Designing an antibody Fv against a bulb-type lectin domain-containing protein

The site on this bulb-type lectin domain-containing protein posed a mixed chemical problem. Its strands and loops presented aromatic rings, which favor burial, alongside acidic and basic groups, which are costly to take out of water without a polar partner. Every structure and outcome described here came from a computer prediction, and none was measured in an experiment.

Target sequence: MGYDVHITRKENWFDKCGPAIALDEWKALTQSDPHMRLDGYASAVVGDGHVLRIDSAGLAVWTAYTGGGGSDCNAWFDFRQGNVVVKNPDGEILRKMWQLAQLLEAKVQGDECEVYGADGHVIL

Starting design: VH: QVQLQQSAAELARPGASVKMSCKASGYELTNYRMHWIKQRPGQGLEWIGYIQPNSGYAEYNQKFRDKTTLTADKSSSTAYMQLSSLTSEDSAVYYCAREEKEHLSFDYWGQGTLVTVSA VL: QAVVTQESALTTSPGETVTLTCRSSTGVVGGGHDVNWVQEKPDHLFTGLIGGTSNRAPGVPARFSGSLIGDKAALTITGAQTEDEAIYFCALSMIRVPVFGGGTKLTVL

Residues marked heavy or light belong to the antibody, and all others to the target. Numbering runs sequentially along each chain and follows no antibody scheme.

1. The first mutant changed heavy Gln52 to Met, in CDR-H2, and was predicted to bind far more tightly than the starting design. The start had no reliable placement on the target, whereas heavy Met52 now rested against Trp13 and Phe14. A flexible, nonpolar side chain probably suited these rings better than an amide did. The edit was kept.

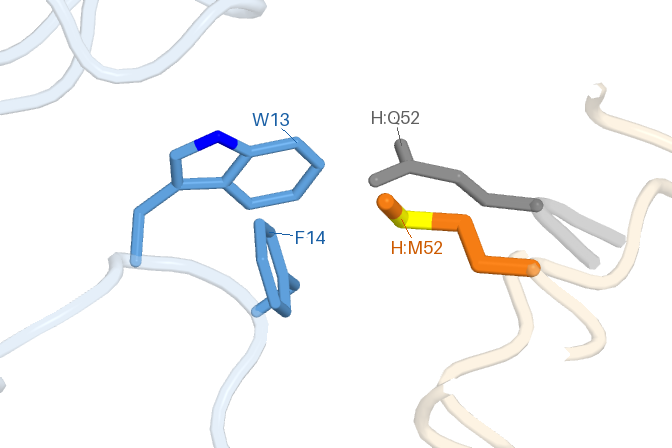
Heavy Gln52 to Met beside Trp13 and Phe14, with the old side chain gray, the new one orange and target residues blue. Only one of the repeated predictions is pictured each time, with dashes for its possible hydrogen bonds; some don't hold up in repeat predictions, and the text doesn't count them.

2. With heavy Lys101 to Arg in CDR-H3, plus light Ser93 to Ala and light Ile95 to Leu in CDR-L3, predicted binding ended up far worse than for the best design so far. Heavy Lys101 had only grazed Glu112, but light Ser93 had hydrogen-bonded to the Met1 backbone, and light Ile95 had fitted against Leu59, Trp76 and Asp78. The mutant could not be placed reliably, perhaps because of the missing hydroxyl or the altered branching.

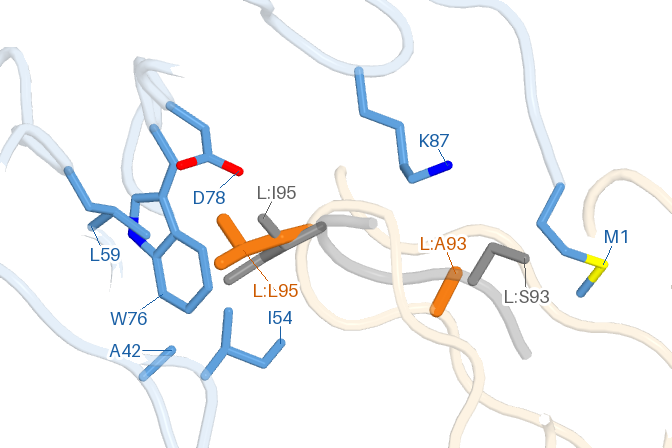
Light Ile95 to Leu and light Ser93 to Ala, with target residues including Met1, Leu59, Trp76 and Lys87.

3. With heavy Ala58 to Asn, in CDR-H2, the modelled antibody held the target more firmly. Both residues hydrogen-bonded to Gln81 through their backbone, but neighboring heavy Glu59 now gained its own bond to Gln81. The benefit may therefore have been indirect, through the way the loop sat. The edit was carried forward.

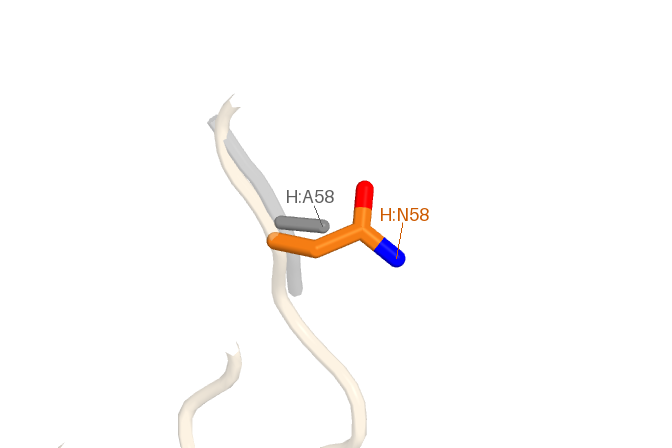
Heavy Ala58 to Asn, with no target residue near enough to be drawn.

4. Changing heavy Glu59 to Gly, in CDR-H2, gave a predicted binder far below the best design so far. The glutamate had hydrogen-bonded to Gln81, and without it no dependable complex emerged. Because an earlier design had docked without that bond, glycine's added flexibility may also have mattered.

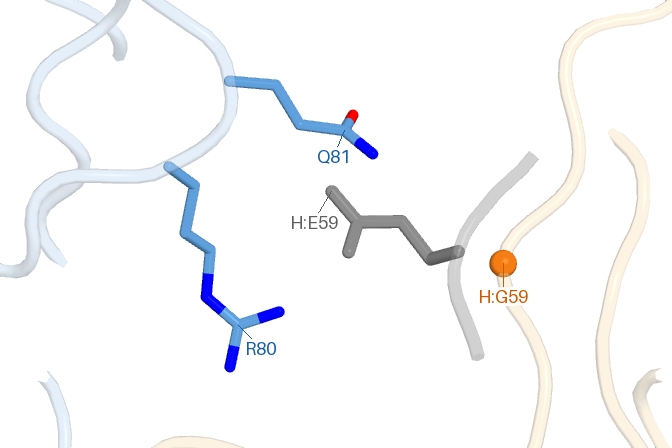
Heavy Glu59 to Gly beside Arg80 and Gln81.

5. This mutant combined heavy Phe106 to Leu in CDR-H3, light Gly31 to Ile in CDR-L1 and light Ser93 to Asp in CDR-L3. The computed effect was a tighter hold. Light Asp93 preserved the bond to the Met1 backbone and added a salt bridge with Lys87. Heavy Leu106 still touched Met1, around which light Asn36 and light Pro98 replaced heavy His35 and heavy Glu99 as partners. Light position 31 still only brushed Asn88. The charge pair was a plausible contributor, though not isolated, and all three edits were kept.

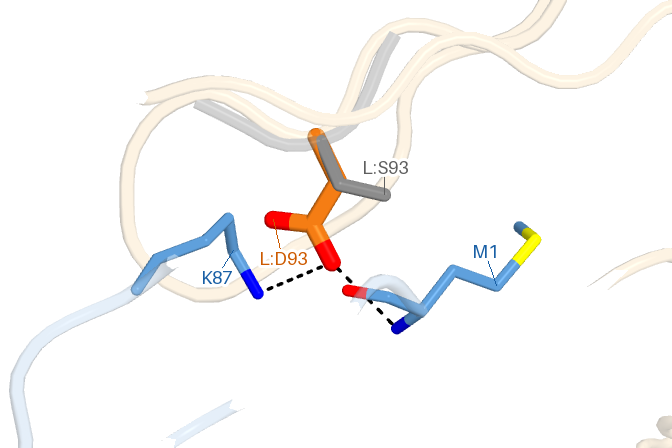
Light Ser93 to Asp beside Met1 and Lys87.

6. The mutant carrying heavy Tyr57 to Leu, light Ile31 to Tyr and light Arg96 to His was predicted to bind far less strongly than the best design so far. In CDR-H2, heavy Leu57 stayed against Trp13 and Phe14 but lost tyrosine's hydrogen bond to Gln81. In CDR-L3, light His96 traded a salt bridge with Asp78 and a bond to the Phe79 backbone for hydrogen bonds to Asp4 and Asp78. New contacts, including light Tyr31 against Tyr65 and Asn74 and a salt bridge from heavy Glu59 to Arg80, apparently could not compensate.

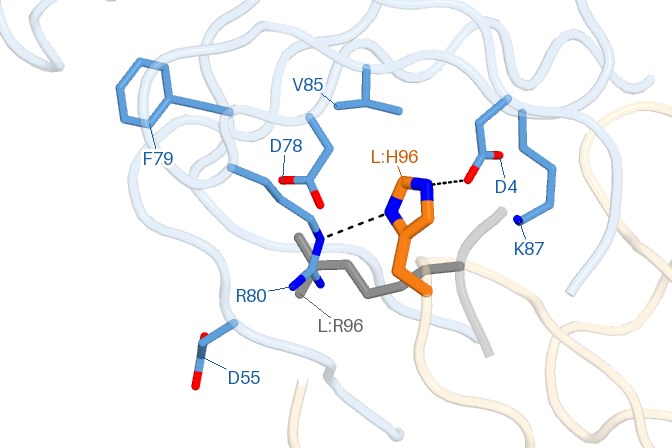
Light Arg96 to His, with target residues including Asp4, Asp78, Phe79 and Arg80.

7. Changing light Ile95 to Phe was predicted to leave the antibody looser than the best design so far. The ring retained isoleucine's contacts with Leu59, Trp76 and Asp78, kept the backbone bond to Arg80, and also reached Ala42 and Ile54. These contacts did not explain the decline, although the larger ring may have fitted less comfortably.

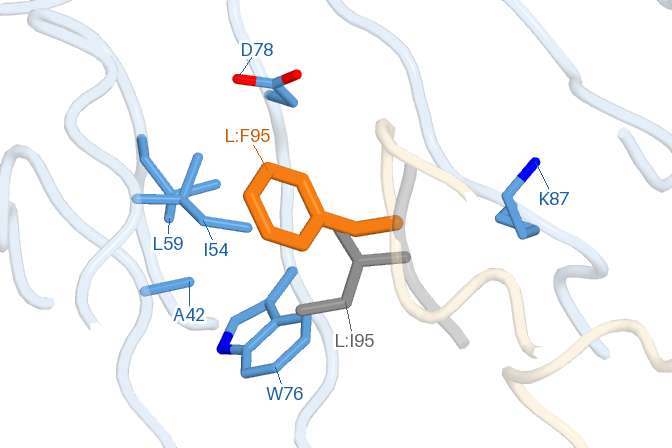
Light Ile95 to Phe among Ala42, Ile54, Leu59, Trp76, Asp78 and Lys87.

8. With heavy Leu106 to Tyr, light Gly30 to Thr and light Arg96 to Gln, modelled binding ended up far worse. Heavy Tyr106 still met Met1, and light position 30 remained at the fringe of Cys73. Neutral light Gln96, however, lay against Val85 and lacked arginine's links to Asp78 and Phe79. Light-chain packing on Met1 and Asp78 also thinned, while heavy Glu59 again paired with Arg80. Losing the arginine was a plausible cause.

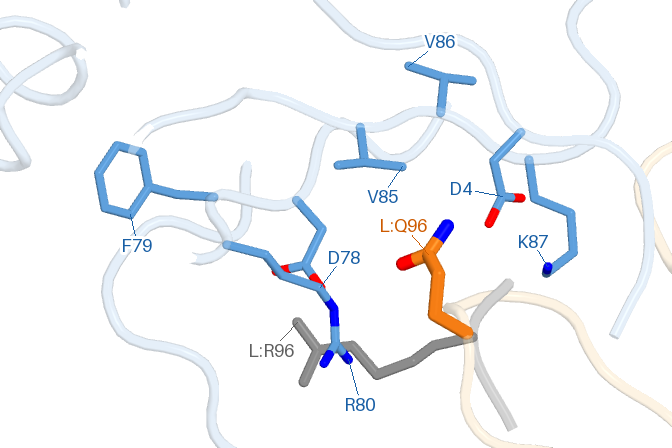
Light Arg96 to Gln, with target residues including Asp78, Phe79, Arg80 and Val85.

9. With light Asp93 to Tyr, the modelled antibody held the target less firmly. Tyrosine still lay against Met1 and Lys87, but the hydrogen bond and salt bridge were gone. Elsewhere, heavy His103 gained contacts with Gly2, Tyr3 and Glu112, while heavy Leu104 left Gly2 and light His33 lost its bond to Asn88. This single edit suggested that a small acid served here better than a bulky ring.

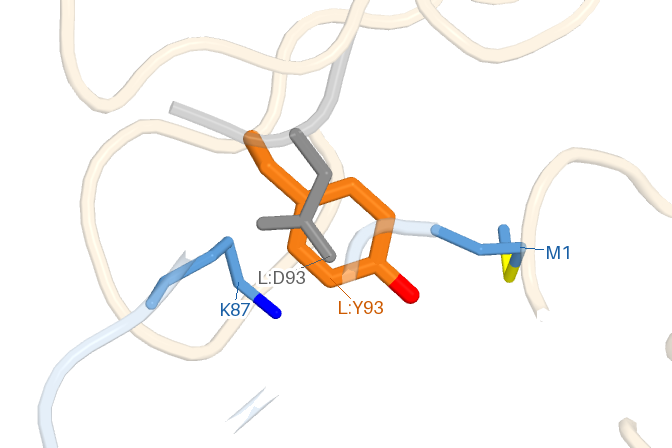
Light Asp93 to Tyr beside Met1 and Lys87.

10. Changing heavy Asn58 to Gln gave a binder expected to rank alongside the best design so far. The bond to Gln81 persisted, as was reasonable for a backbone contact, and the longer amide added nothing evident. Asparagine stayed.

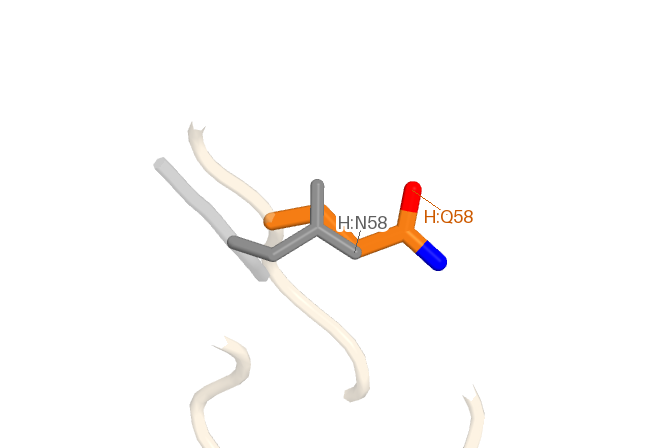
Heavy Asn58 to Gln, with no target residue within drawing distance.

11. Heavy Tyr57 to Leu came next with light Asp34 to Ser and light Asn36 to Val, the latter two in CDR-L1. The computed hold was far looser. Heavy Leu57 again kept the aromatic contacts and lost Gln81. Light Asp34 had pressed against Met1 and Gly2 and bonded to the Gly2 backbone, whereas serine scarcely reached them, and heavy Glu99 bonded there instead. Light Val36 still touched Met1. Either lost polar contact could have contributed.

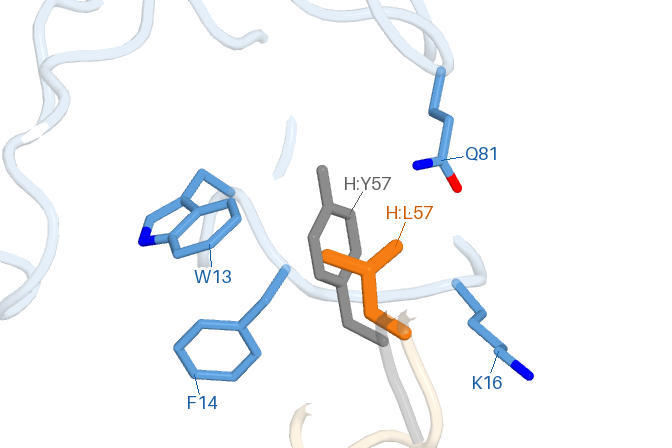
Heavy Tyr57 to Leu among Trp13, Phe14, Lys16 and Gln81.

12. The mutant with heavy Tyr57 to Asn alone was predicted to bind far less strongly than the best design so far. Tyrosine had lain against Trp13, Phe14 and Gln81 and hydrogen-bonded to the last, but asparagine only skimmed them. Heavy Met52 also lost Phe14, and heavy Asn58 lost its bond to Gln81. The tyrosine thus seemed to support its neighbors' contacts as well as its own.

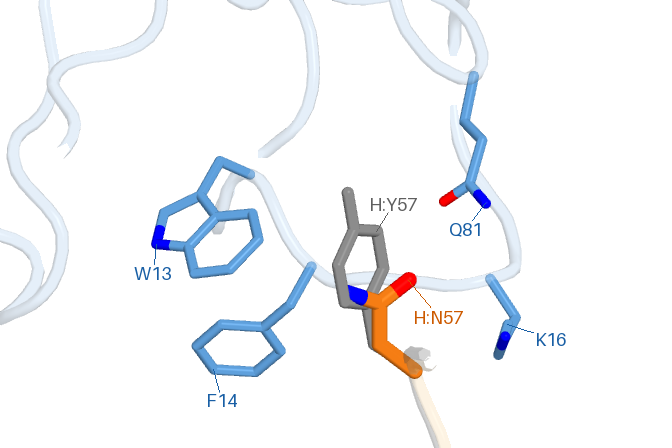
Heavy Tyr57 to Asn among Trp13, Phe14, Lys16 and Gln81.

13. Combining heavy Lys101 to Asn, heavy Leu104 to Ser and light Asp34 to Tyr gave a far looser predicted binder. Heavy position 101 remained marginal to Glu112. Also in CDR-H3, the smaller heavy Ser104 kept Gly2 but lost Tyr3, while light Tyr34 gave up Met1 and the bond to the Gly2 backbone. A poorer fit around the target's N-terminus probably outweighed new light-chain contacts with Leu52, Ile54 and Asn88.

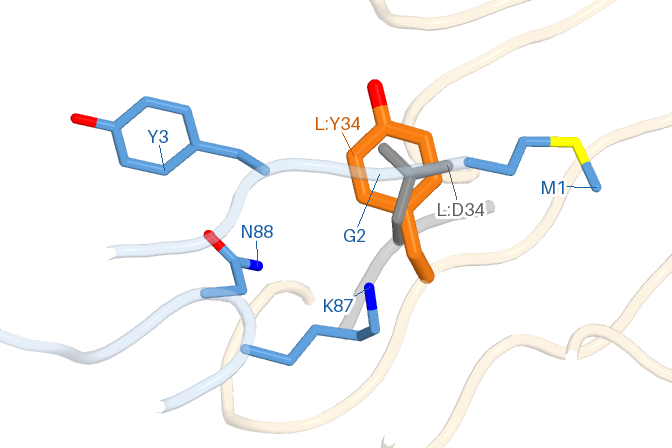
Light Asp34 to Tyr among Met1, Gly2, Tyr3, Lys87 and Asn88.

14. With heavy Arg33 to Ile, heavy Leu104 to His and light Arg96 to Lys, computed binding ended up far worse. In CDR-H1, isoleucine could not replace the salt bridge with Asp111, and heavy His104 lost Tyr3. Light Lys96 kept the positive charge yet only leaned on Arg80, suggesting that engaging Asp78 and Phe79 depended on arginine's broad guanidinium group. Light Asp34 also lost its bond to Gly2. The costs of these losses could not be separated.

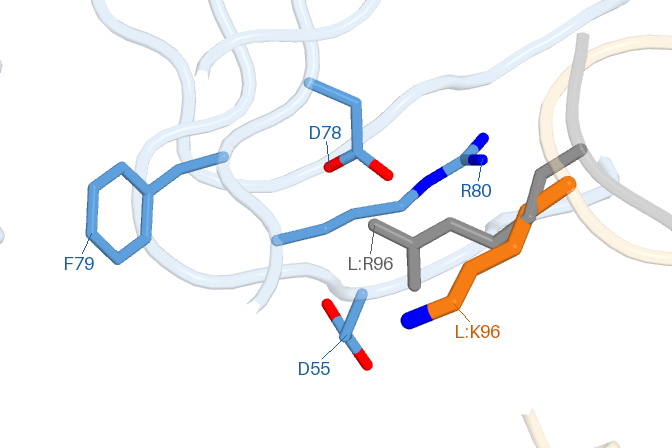
Light Arg96 to Lys among Asp55, Asp78, Phe79 and Arg80.

15. With light Val28 to His, in CDR-L1, the modelled antibody held the target about as firmly as the best design so far. Both side chains rested against Asp72 without a hydrogen bond or salt bridge, which suggested an undemanding contact. Valine stayed.

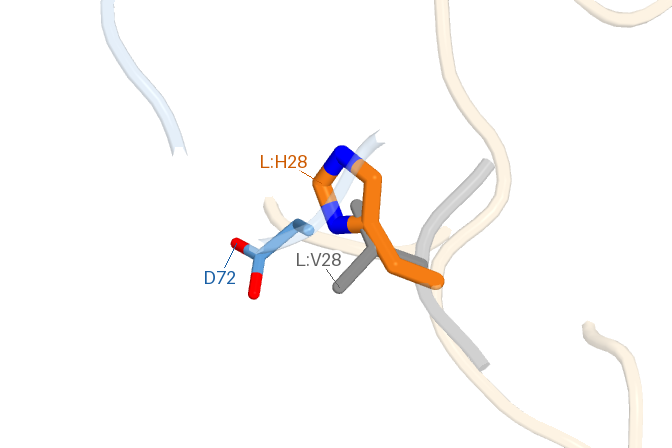
Light Val28 to His beside Asp72.

16. With heavy Asn58 to Ala, light Asp34 to Glu and light Met94 to Phe, the binder was expected to rank far below the best design so far. Heavy Ala58 reversed an earlier gain, though its backbone still bonded to Gln81. Light Glu34 reproduced aspartate's contacts, and light Phe94, in CDR-L3, lost only a glancing touch on Lys87. Light Ile31 reached Asp90, while light Arg96 lost its bond to Phe79. These modest shifts did not fully explain so large a drop.

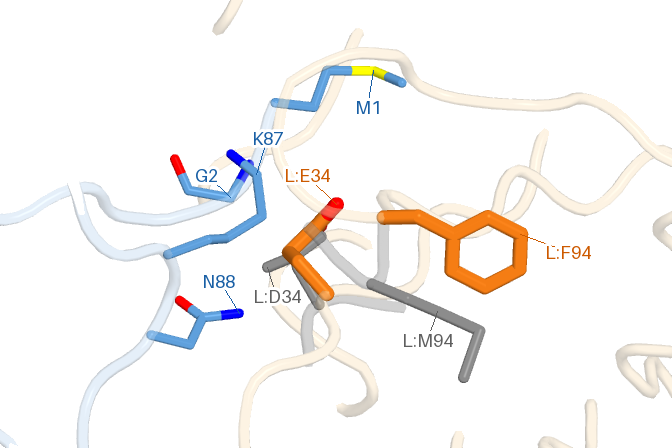
Light Asp34 to Glu and light Met94 to Phe among Met1, Gly2, Lys87 and Asn88.

The best design overall was mutant 5, predicted to bind far better than the start. It carried heavy Gln52 to Met, heavy Ala58 to Asn, heavy Phe106 to Leu, light Gly31 to Ile and light Ser93 to Asp.

Final design: VH: QVQLQQSAAELARPGASVKMSCKASGYELTNYRMHWIKQRPGQGLEWIGYIMPNSGYNEYNQKFRDKTTLTADKSSSTAYMQLSSLTSEDSAVYYCAREEKEHLSLDYWGQGTLVTVSA VL: QAVVTQESALTTSPGETVTLTCRSSTGVVGIGHDVNWVQEKPDHLFTGLIGGTSNRAPGVPARFSGSLIGDKAALTITGAQTEDEAIYFCALDMIRVPVFGGGTKLTVL

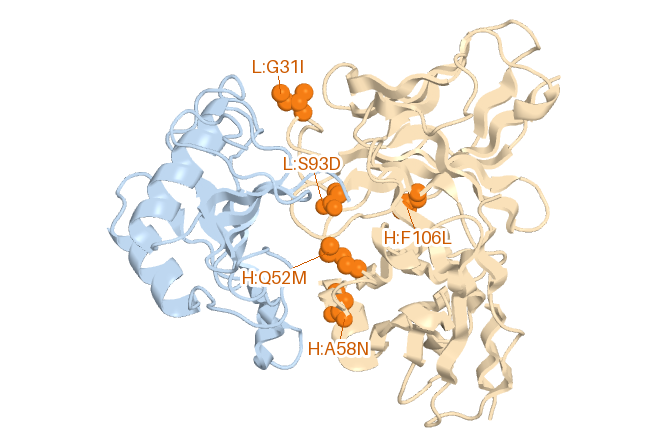
The final complex, with the target pale blue, the antibody pale orange and side chains that differ from the start as orange spheres.

For this target, the predictions favored covering Trp13 and Phe14 with a nonpolar methionine at heavy 52 and a tyrosine at heavy 57 that also bonded to Gln81. Beside them, they favored either amide at heavy 58 and glutamate at heavy 59. In the light chain, they preferred a small acid at 93 for Met1 and Lys87, and isoleucine over phenylalanine at 95 for Leu59 and Trp76.

On the less certain evidence of combined edits, they also favored arginines at light 96 and heavy 33 opposite Asp78 and Asp111, with light Asp34 and heavy Leu104 against the N-terminus. They argued against shrinking heavy Tyr57, placing glycine at heavy 59, putting aromatic rings at light 93 or 95, and giving up well-matched polar partners for extra contacts elsewhere.